# Changes to an antibody Fv against a putative pterin-4-alpha-carbinolamine dehydratase

The target was a putative pterin-4-alpha-carbinolamine dehydratase from Halorhodospira halophila.

Target sequence: MSLTDKTCVPCQGGVAPMDRQQAEQMLVQVPEWSLDTDARMIYRRFKFRNFIDALSFVNRVTEVAEAEDHHPDILLGYGYAEVRIQTHKIEGLHENDFILAAKVDALGA

Starting Fv: VH: QVQLQESGAGLVKPSETLSLTCGVAGGSISGYDWSWIRQPPGKGLEWIGEINYNGFTYYNPSLKSRVTISVDTSKSQFSLKLSSVTAADTAVYYCARSDEEDRGDEGLAYWGQGTLVTVSS VL: DIQMTQSPSILSASVGDRVTITCRASQSVNNFLAWYQQKPGKAPTLVIYDATTLQSGVPSRFSGTESGTEFTLTISSLQPDDFATYYCQQDFRVPSTFGQGTKLEIK

Modelled complex:
Amino acid sequence: MSLTDKTCVPCQGGVAPMDRQQAEQMLVQVPEWSLDTDARMIYRRFKFRNFIDALSFVNRVTEVAEAEDHHPDILLGYGYAEVRIQTHKIEGLHENDFILAAKVDALGA
Amino acid sequence: QVQLQESGAGLVKPSETLSLTCGVAGGSISGYDWSWIRQPPGKGLEWIGEINYNGFTYYNPSLKSRVTISVDTSKSQFSLKLSSVTAADTAVYYCARSDEEDRGDEGLAYWGQGTLVTVSS
Amino acid sequence: DIQMTQSPSILSASVGDRVTITCRASQSVNNFLAWYQQKPGKAPTLVIYDATTLQSGVPSRFSGTESGTEFTLTISSLQPDDFATYYCQQDFRVPSTFGQGTKLEIK
């Protein structure tokens, strides 16, 4: 079952975040995404010709995030959007983060 | 005018860590994206990875978790570490920067001279 | 990974010739395509960025074109200084990738 076939679920308090090995194993399914130094966040930079195209992409990510009730941080700049995903409640990574990443990839930036 | 210079050991033993530093003179290290590229002797160019102005890194998956790129703003340097090297890692290593501050998307306008690193016993 | 395929691998030409080097991407790279010139023993130098924009200080005889996934570098009247190896690079998707190079040789 691919990540895009899944839906994000409410994350229970007290759930342990993924460790680095678990996160790296999940990254195989979203290979264009990177893992931060502490293995608490995944991120990907998307490139566009101009600011407006980047903003249009951000709006599409917003729709996906609202549908999943799981929200990224986004850095919008001229010609790029960097999408950063983590699960704040557990201060780390959860399967939801990778589900959202896969659905963002499907937008076809 | 910004100037880049690679430095580090030119000979590294197999299985050890290749470590290079790029010194940045004549310009700010902050606000730019910084890249490492390598070229095996007589062959083409291979992108190793980059570190963005905001501190986020992007690495070539072919090098997997062997690569670490970092910045030391106090020394105006950025560095490359490549662990578990083999003879296949023998190459000229270049550091490079894009022309535009805060975007990093206008090609690599500034390059160091390059430094050969040989992996051999 | 996006594969960048250059043609030809070796191009023999004379001073004054018009030459064209082609780079094909295996999938869309938008306009995130650069061209570099490299002379033996030297670092590459940027010639064209954003597929068609000439880098500052590069002679106007150099130009780039973009059509879908096909990109070209053209030198309208070859000069002695232009004999070198040329590389294209996409920087649209990680990993950024280079073409295998085109060696432009004196005939």

Every structure and every shift in binding described here came from computation, not from measurement.

Mutant 1. We begin with L:F32M in CDR-L1, for which predicted binding was far weaker. (H: and L: mark the heavy and light chains, target residues have no prefix, and each chain is numbered sequentially.) L:Phe32 had rested against Lys47 and Phe48. With methionine there, the complex could not be modelled reliably, so we have no new contacts to inspect. Perhaps the flexible side chain gave this spot too little shape. The starting design remained the incumbent, our best so far.

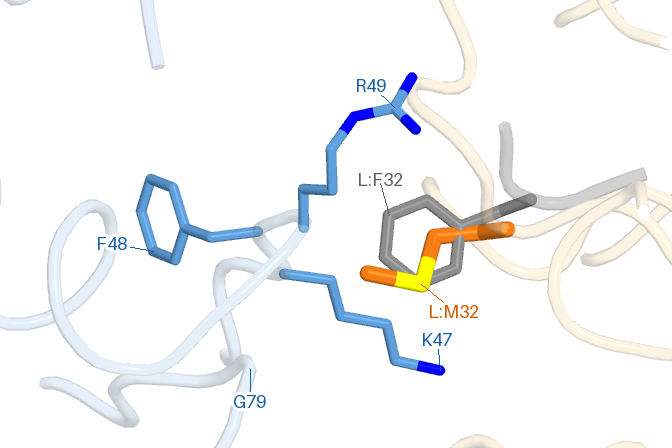
L:F32M beside Lys47, Phe48, Arg49 and Gly79, with the old side chain gray, the new one orange and target residues blue. In every panel, a dashed line is a polar contact in that particular model; only those that persist from model to model count as bonds in the text.

Mutant 2. One position earlier, L:N31D came out slightly behind in the prediction. Like the asparagine, the aspartate lay against Arg49, and it added a salt bridge. Elsewhere, though, H:Asn54 lost its hydrogen bond to Glu82, and packing disappeared between H:Asp105 and Lys47 and between L:Asn30 and Arg49. Those losses may have outweighed the new charge pair, and the change was dropped.

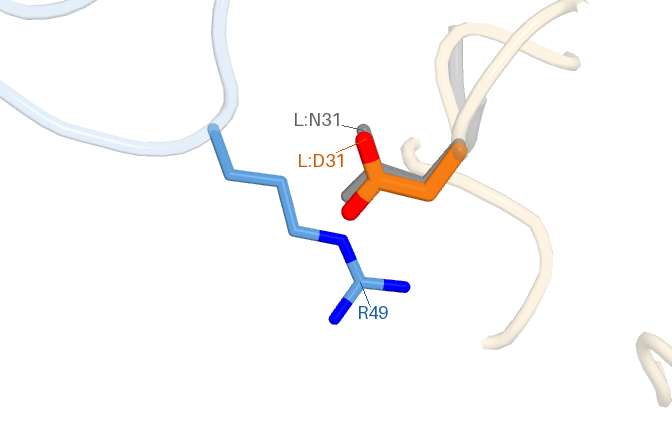
L:N31D next to the target's Arg49.

Mutant 3. H:F56L/D102Y/G104R was predicted to strengthen binding. In CDR-H2, H:Phe56 had touched Met41, Tyr43 and Arg84, whereas the smaller leucine met Tyr43 and Glu82. In CDR-H3, H:Asp102 had only grazed Tyr80, and its replacement found no lasting contact. H:Arg104, however, reached the target where glycine had made no stable contact, lying along Arg49 and Gly79 and hydrogen-bonding to the Arg49 backbone. H:Asp105 stopped packing against Lys47. The arginine's reach is a tempting explanation, but the three changes came together, so none can take the credit alone. All three entered the incumbent.

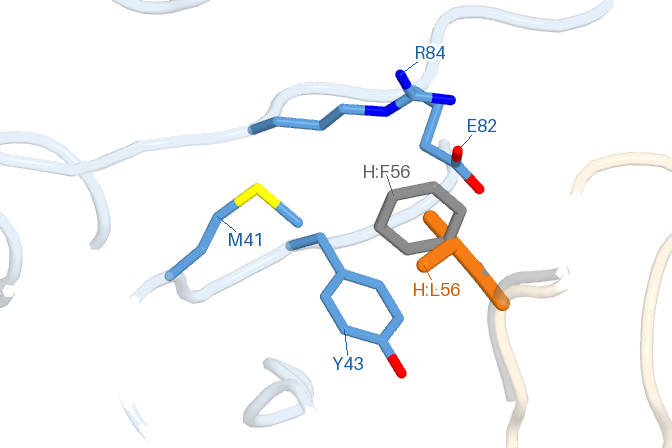
H:F56L among Met41, Tyr43, Glu82 and Arg84.

Mutant 4. With L:R93Y in CDR-L3, predicted binding was probably weaker. L:Arg93 had formed a salt bridge with Glu32 while sitting near the like charge of Arg44. Tyrosine removed both attraction and repulsion, and hardly reached either residue. Meanwhile H:Arg104 shifted its packing from Arg49 to Tyr80, and H:Asp105 lost its salt bridge to Lys47. The bridge to Glu32 may have been worth the awkward neighbor. Arginine stayed.

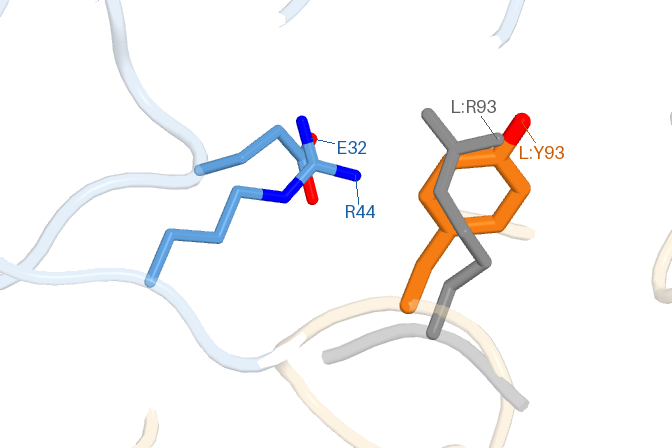
L:R93Y with Glu32 and Arg44.

Mutant 5. Back in CDR-L1, L:F32L came out ahead in the prediction and was carried forward. Leucine kept the contact with Lys47 but gave up Phe48. H:Arg104 again moved from Arg49 to Tyr80, and the bridge from H:Asp105 to Lys47 again vanished, so those shifts accompanied a gain as well as a probable loss. The contacts do not readily explain this gain. Recall the methionine, tried on an earlier background: a compact, branched side chain may fit here better than either a flexible chain or a ring.

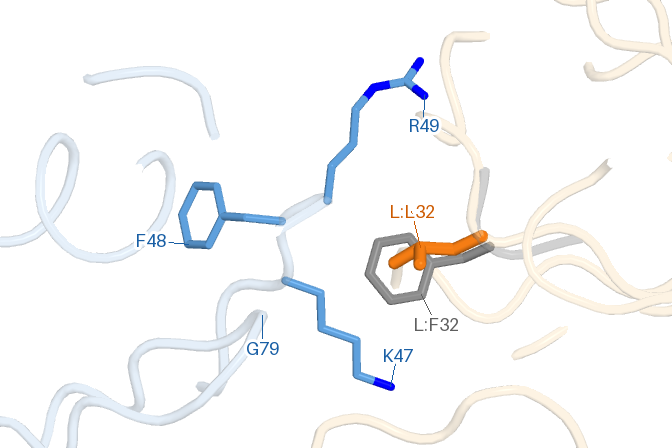
L:F32L near Lys47, Phe48, Arg49 and Gly79.

Mutant 6. L:V94N in CDR-L3 was computed to be slightly favorable. Valine had made no consistent contact with the target, and asparagine merely brushed Glu32. A polar amide may be more comfortable near that carboxylate, although so faint a contact explains little. The asparagine joined the incumbent.

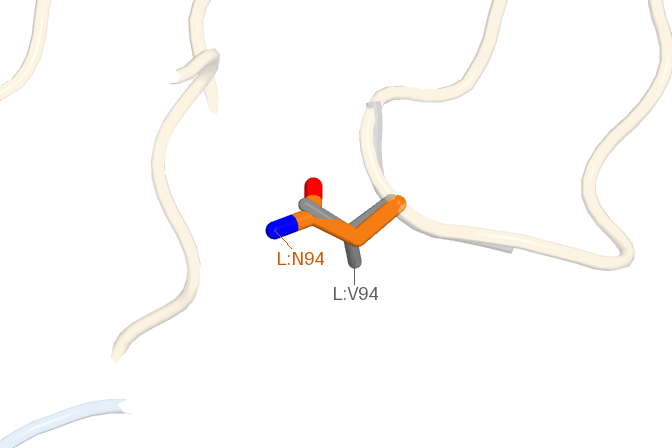
L:V94N, with no target residue near enough to be drawn.

Mutant 7. The CDR-H2 pair H:N52S/Y53F made predicted binding slightly stronger. H:Asn52 had leaned on Arg45, which the shorter serine scarcely reached. At H:53, removing the hydroxyl cost a hydrogen bond to Tyr80, but the ring stayed against that residue and now met Leu75 too. H:Tyr58 lost a contact with Arg44. A nonpolar ring plausibly suited the patch formed by Leu75 and Tyr80, though neither change was tested alone. Both were kept.

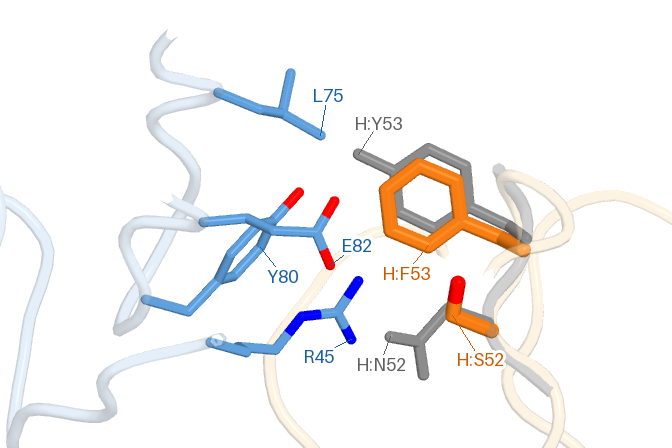
H:N52S/Y53F with Arg45, Leu75, Tyr80 and Glu82.

Mutant 8. L:F92Y in CDR-L3 left predicted binding about the same. In the incumbent, L:Phe92 touched both Lys47 and Ala109. Tyrosine stayed against Ala109 and hydrogen-bonded to its backbone, but let go of Lys47. That looked like an even trade, and phenylalanine was retained.

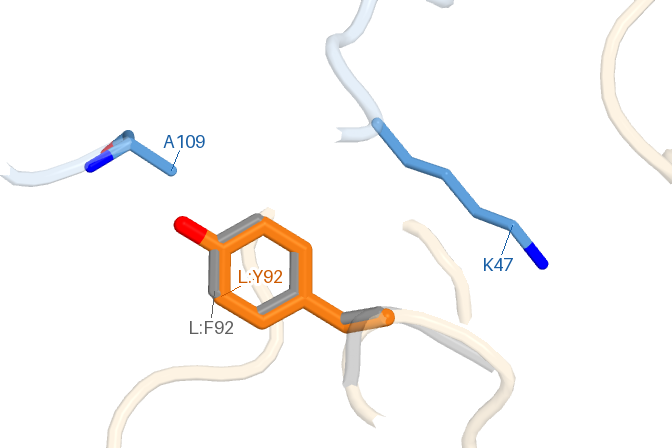
L:F92Y alongside Lys47 and Ala109.

Mutant 9. Next door, L:R93T was predicted to weaken binding slightly. The short, neutral threonine made only glancing contact with Glu32 and Arg44, and the salt bridge to Glu32 was gone. The framework residue L:Glu66 also lost its bridge to Arg49, while H:Tyr58 regained Arg44. Taken with the tyrosine mutant, this suggested that a positive charge reaching Glu32 was useful on balance. The incumbent stood.

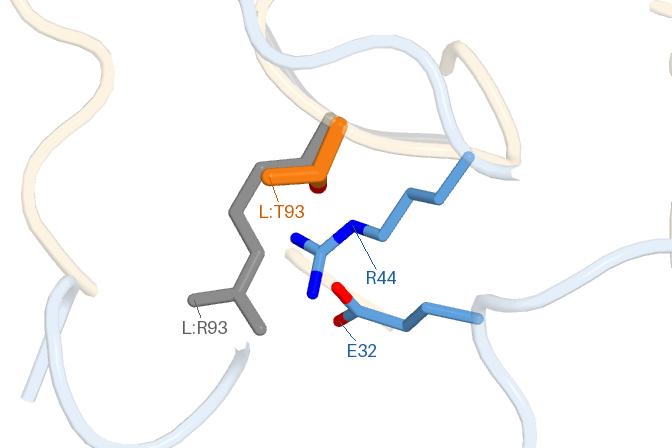
L:R93T beside Glu32 and Arg44.

Mutant 10. H:D33E/R103W together with L:F92I was computed to be unfavorable. In CDR-H1, glutamate preserved the aspartate's salt bridge to Arg45. In CDR-H3, H:Arg103 had rested on Tyr78, whereas tryptophan spread across Arg45, Leu75, Tyr80 and Glu82. H:Glu50 gained a bridge to Arg45, and H:Arg104 gained packing with Tyr78. But consider the cost: H:Phe53 lost Leu75 and Tyr80, H:Arg104 lost a hydrogen bond to the Phe48 backbone, and L:Ile92 only skimmed Lys47 where phenylalanine had held Lys47 and Ala109. The tryptophan may have competed with H:Phe53 for one patch, but the three effects cannot be separated. None of the changes was kept.

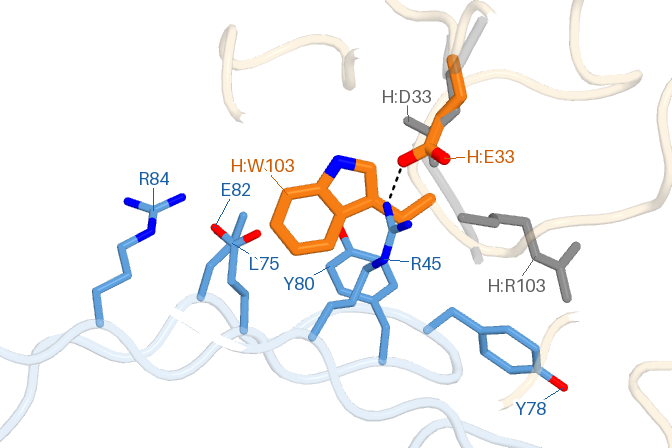
H:D33E/R103W among Arg45, Leu75, Tyr78, Tyr80, Glu82 and Arg84.

Mutant 11. H:S52D came out behind in the prediction. Serine had sat at the edge of contact with Arg45, so you might expect an aspartate to pair with that arginine. Instead its charge landed near Glu82, and H:Phe53 lost Leu75, although H:Arg104 picked up Lys47. Repulsion between the carboxylates was a likely cause, and serine remained.

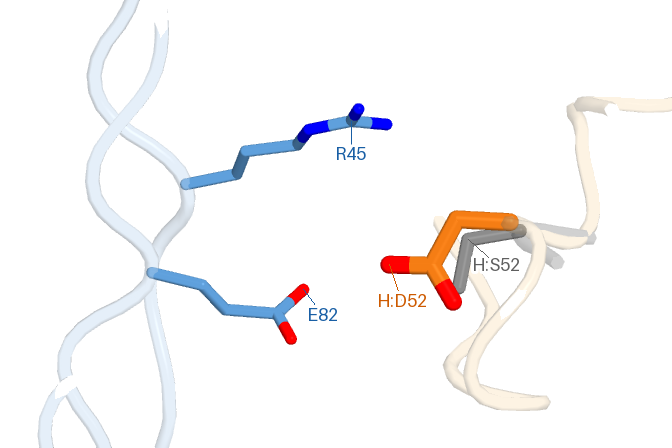
H:S52D with Arg45 and Glu82.

Mutant 12. For H:D33M/S52Q/N54W, predicted binding was weaker. H:Gln52 reached further than serine, lying against Arg45 and hydrogen-bonding to it. But H:Met33 gave up the salt bridge to Arg45 and found no stable partner, while H:Trp54 exchanged the hydrogen bond to Glu82 for faint contact with Leu75 and Arg84. Around them, H:Phe53 traded Leu75 for Arg45, H:Leu56 gained Met41 and Arg84, and H:Arg104 lost Tyr80. The new contacts apparently did not repay the lost polar pairings, though no single change can be blamed. The incumbent was unchanged.

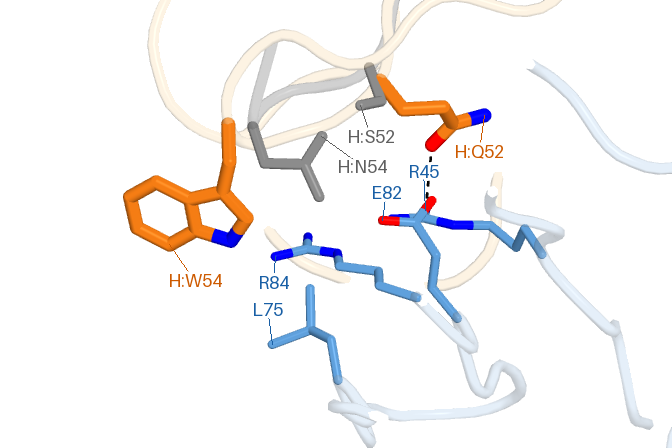
H:S52Q/N54W near Arg45, Leu75, Glu82 and Arg84.

Mutant 13. H:F53L came out roughly level in the prediction. Phenylalanine had covered Leu75 and Tyr80, while leucine only grazed Tyr80. H:Asn54 now lay against Leu75 and lost its hydrogen bond to Glu82, H:Leu56 reached Arg84, H:Glu50 bridged to Arg45, and L:Leu32 lost Lys47. The neighbors may have compensated for the missing ring. The change was not adopted.

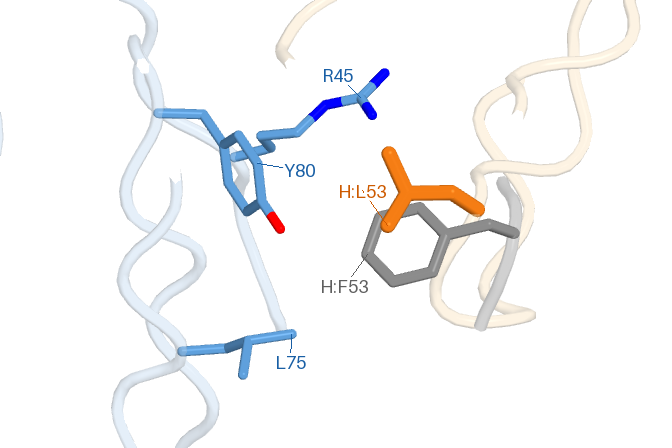
H:F53L beside Arg45, Leu75 and Tyr80.

Mutant 14. L:N31D, now made on the current incumbent, left predicted binding essentially unchanged. Once again aspartate kept the contact with Arg49 and added a salt bridge. This time the CDR-H3 contacts shifted: H:Tyr102 met Tyr78, H:Arg103 moved from Tyr78 to Tyr80, and H:Arg104 gained Lys47 but lost hydrogen bonds to the backbones of Arg49 and Tyr78. Gains and losses may have cancelled, and Arg49 already had an acidic partner in L:Glu66. Asparagine stayed.

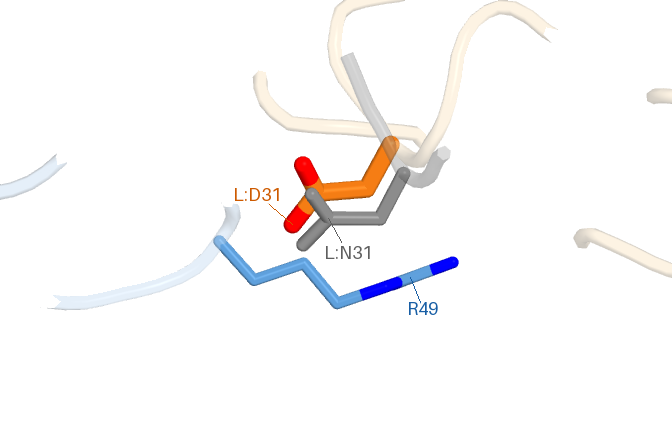
L:N31D and the target's Arg49.

The best design overall was therefore mutant 7, which carried H:N52S/Y53F/F56L/D102Y/G104R and L:F32L/V94N. Its predicted binding was far stronger than that of the starting Fv, and its interface was modelled with confidence.

Final Fv: VH: QVQLQESGAGLVKPSETLSLTCGVAGGSISGYDWSWIRQPPGKGLEWIGEISFNGLTYYNPSLKSRVTISVDTSKSQFSLKLSSVTAADTAVYYCARSDEEYRRDEGLAYWGQGTLVTVSS VL: DIQMTQSPSILSASVGDRVTITCRASQSVNNLLAWYQQKPGKAPTLVIYDATTLQSGVPSRFSGTESGTEFTLTISSLQPDDFATYYCQQDFRNPSTFGQGTKLEIK

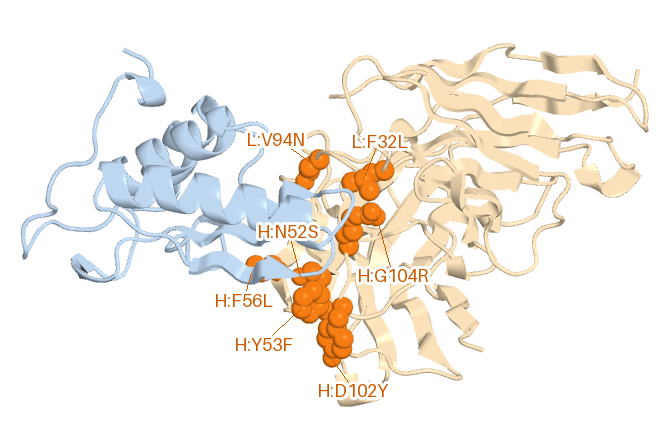
The whole final complex, with the target pale blue, the binder pale orange and the side chains that differ from the start as orange spheres.

So what did this target want from a binder? The predictions favored a design that met its exposed charges with complementary partners: H:Asp33 for Arg45, L:Asp91 for Lys47, L:Glu66 for Arg49 and L:Arg93 for Glu32. Neutral polar groups filled in, with H:Asn54 and H:Tyr58 hydrogen-bonding to Glu82, the H:Thr57 backbone to Tyr43, and L:Asn30 and L:Asn31 lying against Arg49. Several of these positions were never varied, so their roles rest on the modelled structure alone.

For packing, the predictions favored leucine at L:32 against Lys47 and accepted either phenylalanine or tyrosine at L:92. At H:53, near Leu75 and Tyr80, phenylalanine and leucine served about equally. They also favored, as part of one joint change, leucine at H:56 against Tyr43 and a long hydrogen-bond donor, arginine, at H:104 reaching the backbone of Phe48 and Arg49. Small neutral polar residues suited H:52 and L:94.

The predictions argued against methionine at L:32, an acid at H:52 beside Glu82 and, more mildly, removing the charge at L:93. They also disfavored both combinations that brought in a tryptophan while disrupting existing contacts. An extra salt bridge from L:31 brought no predicted gain on either background, so weigh each new contact against what the rest of the interface gives up.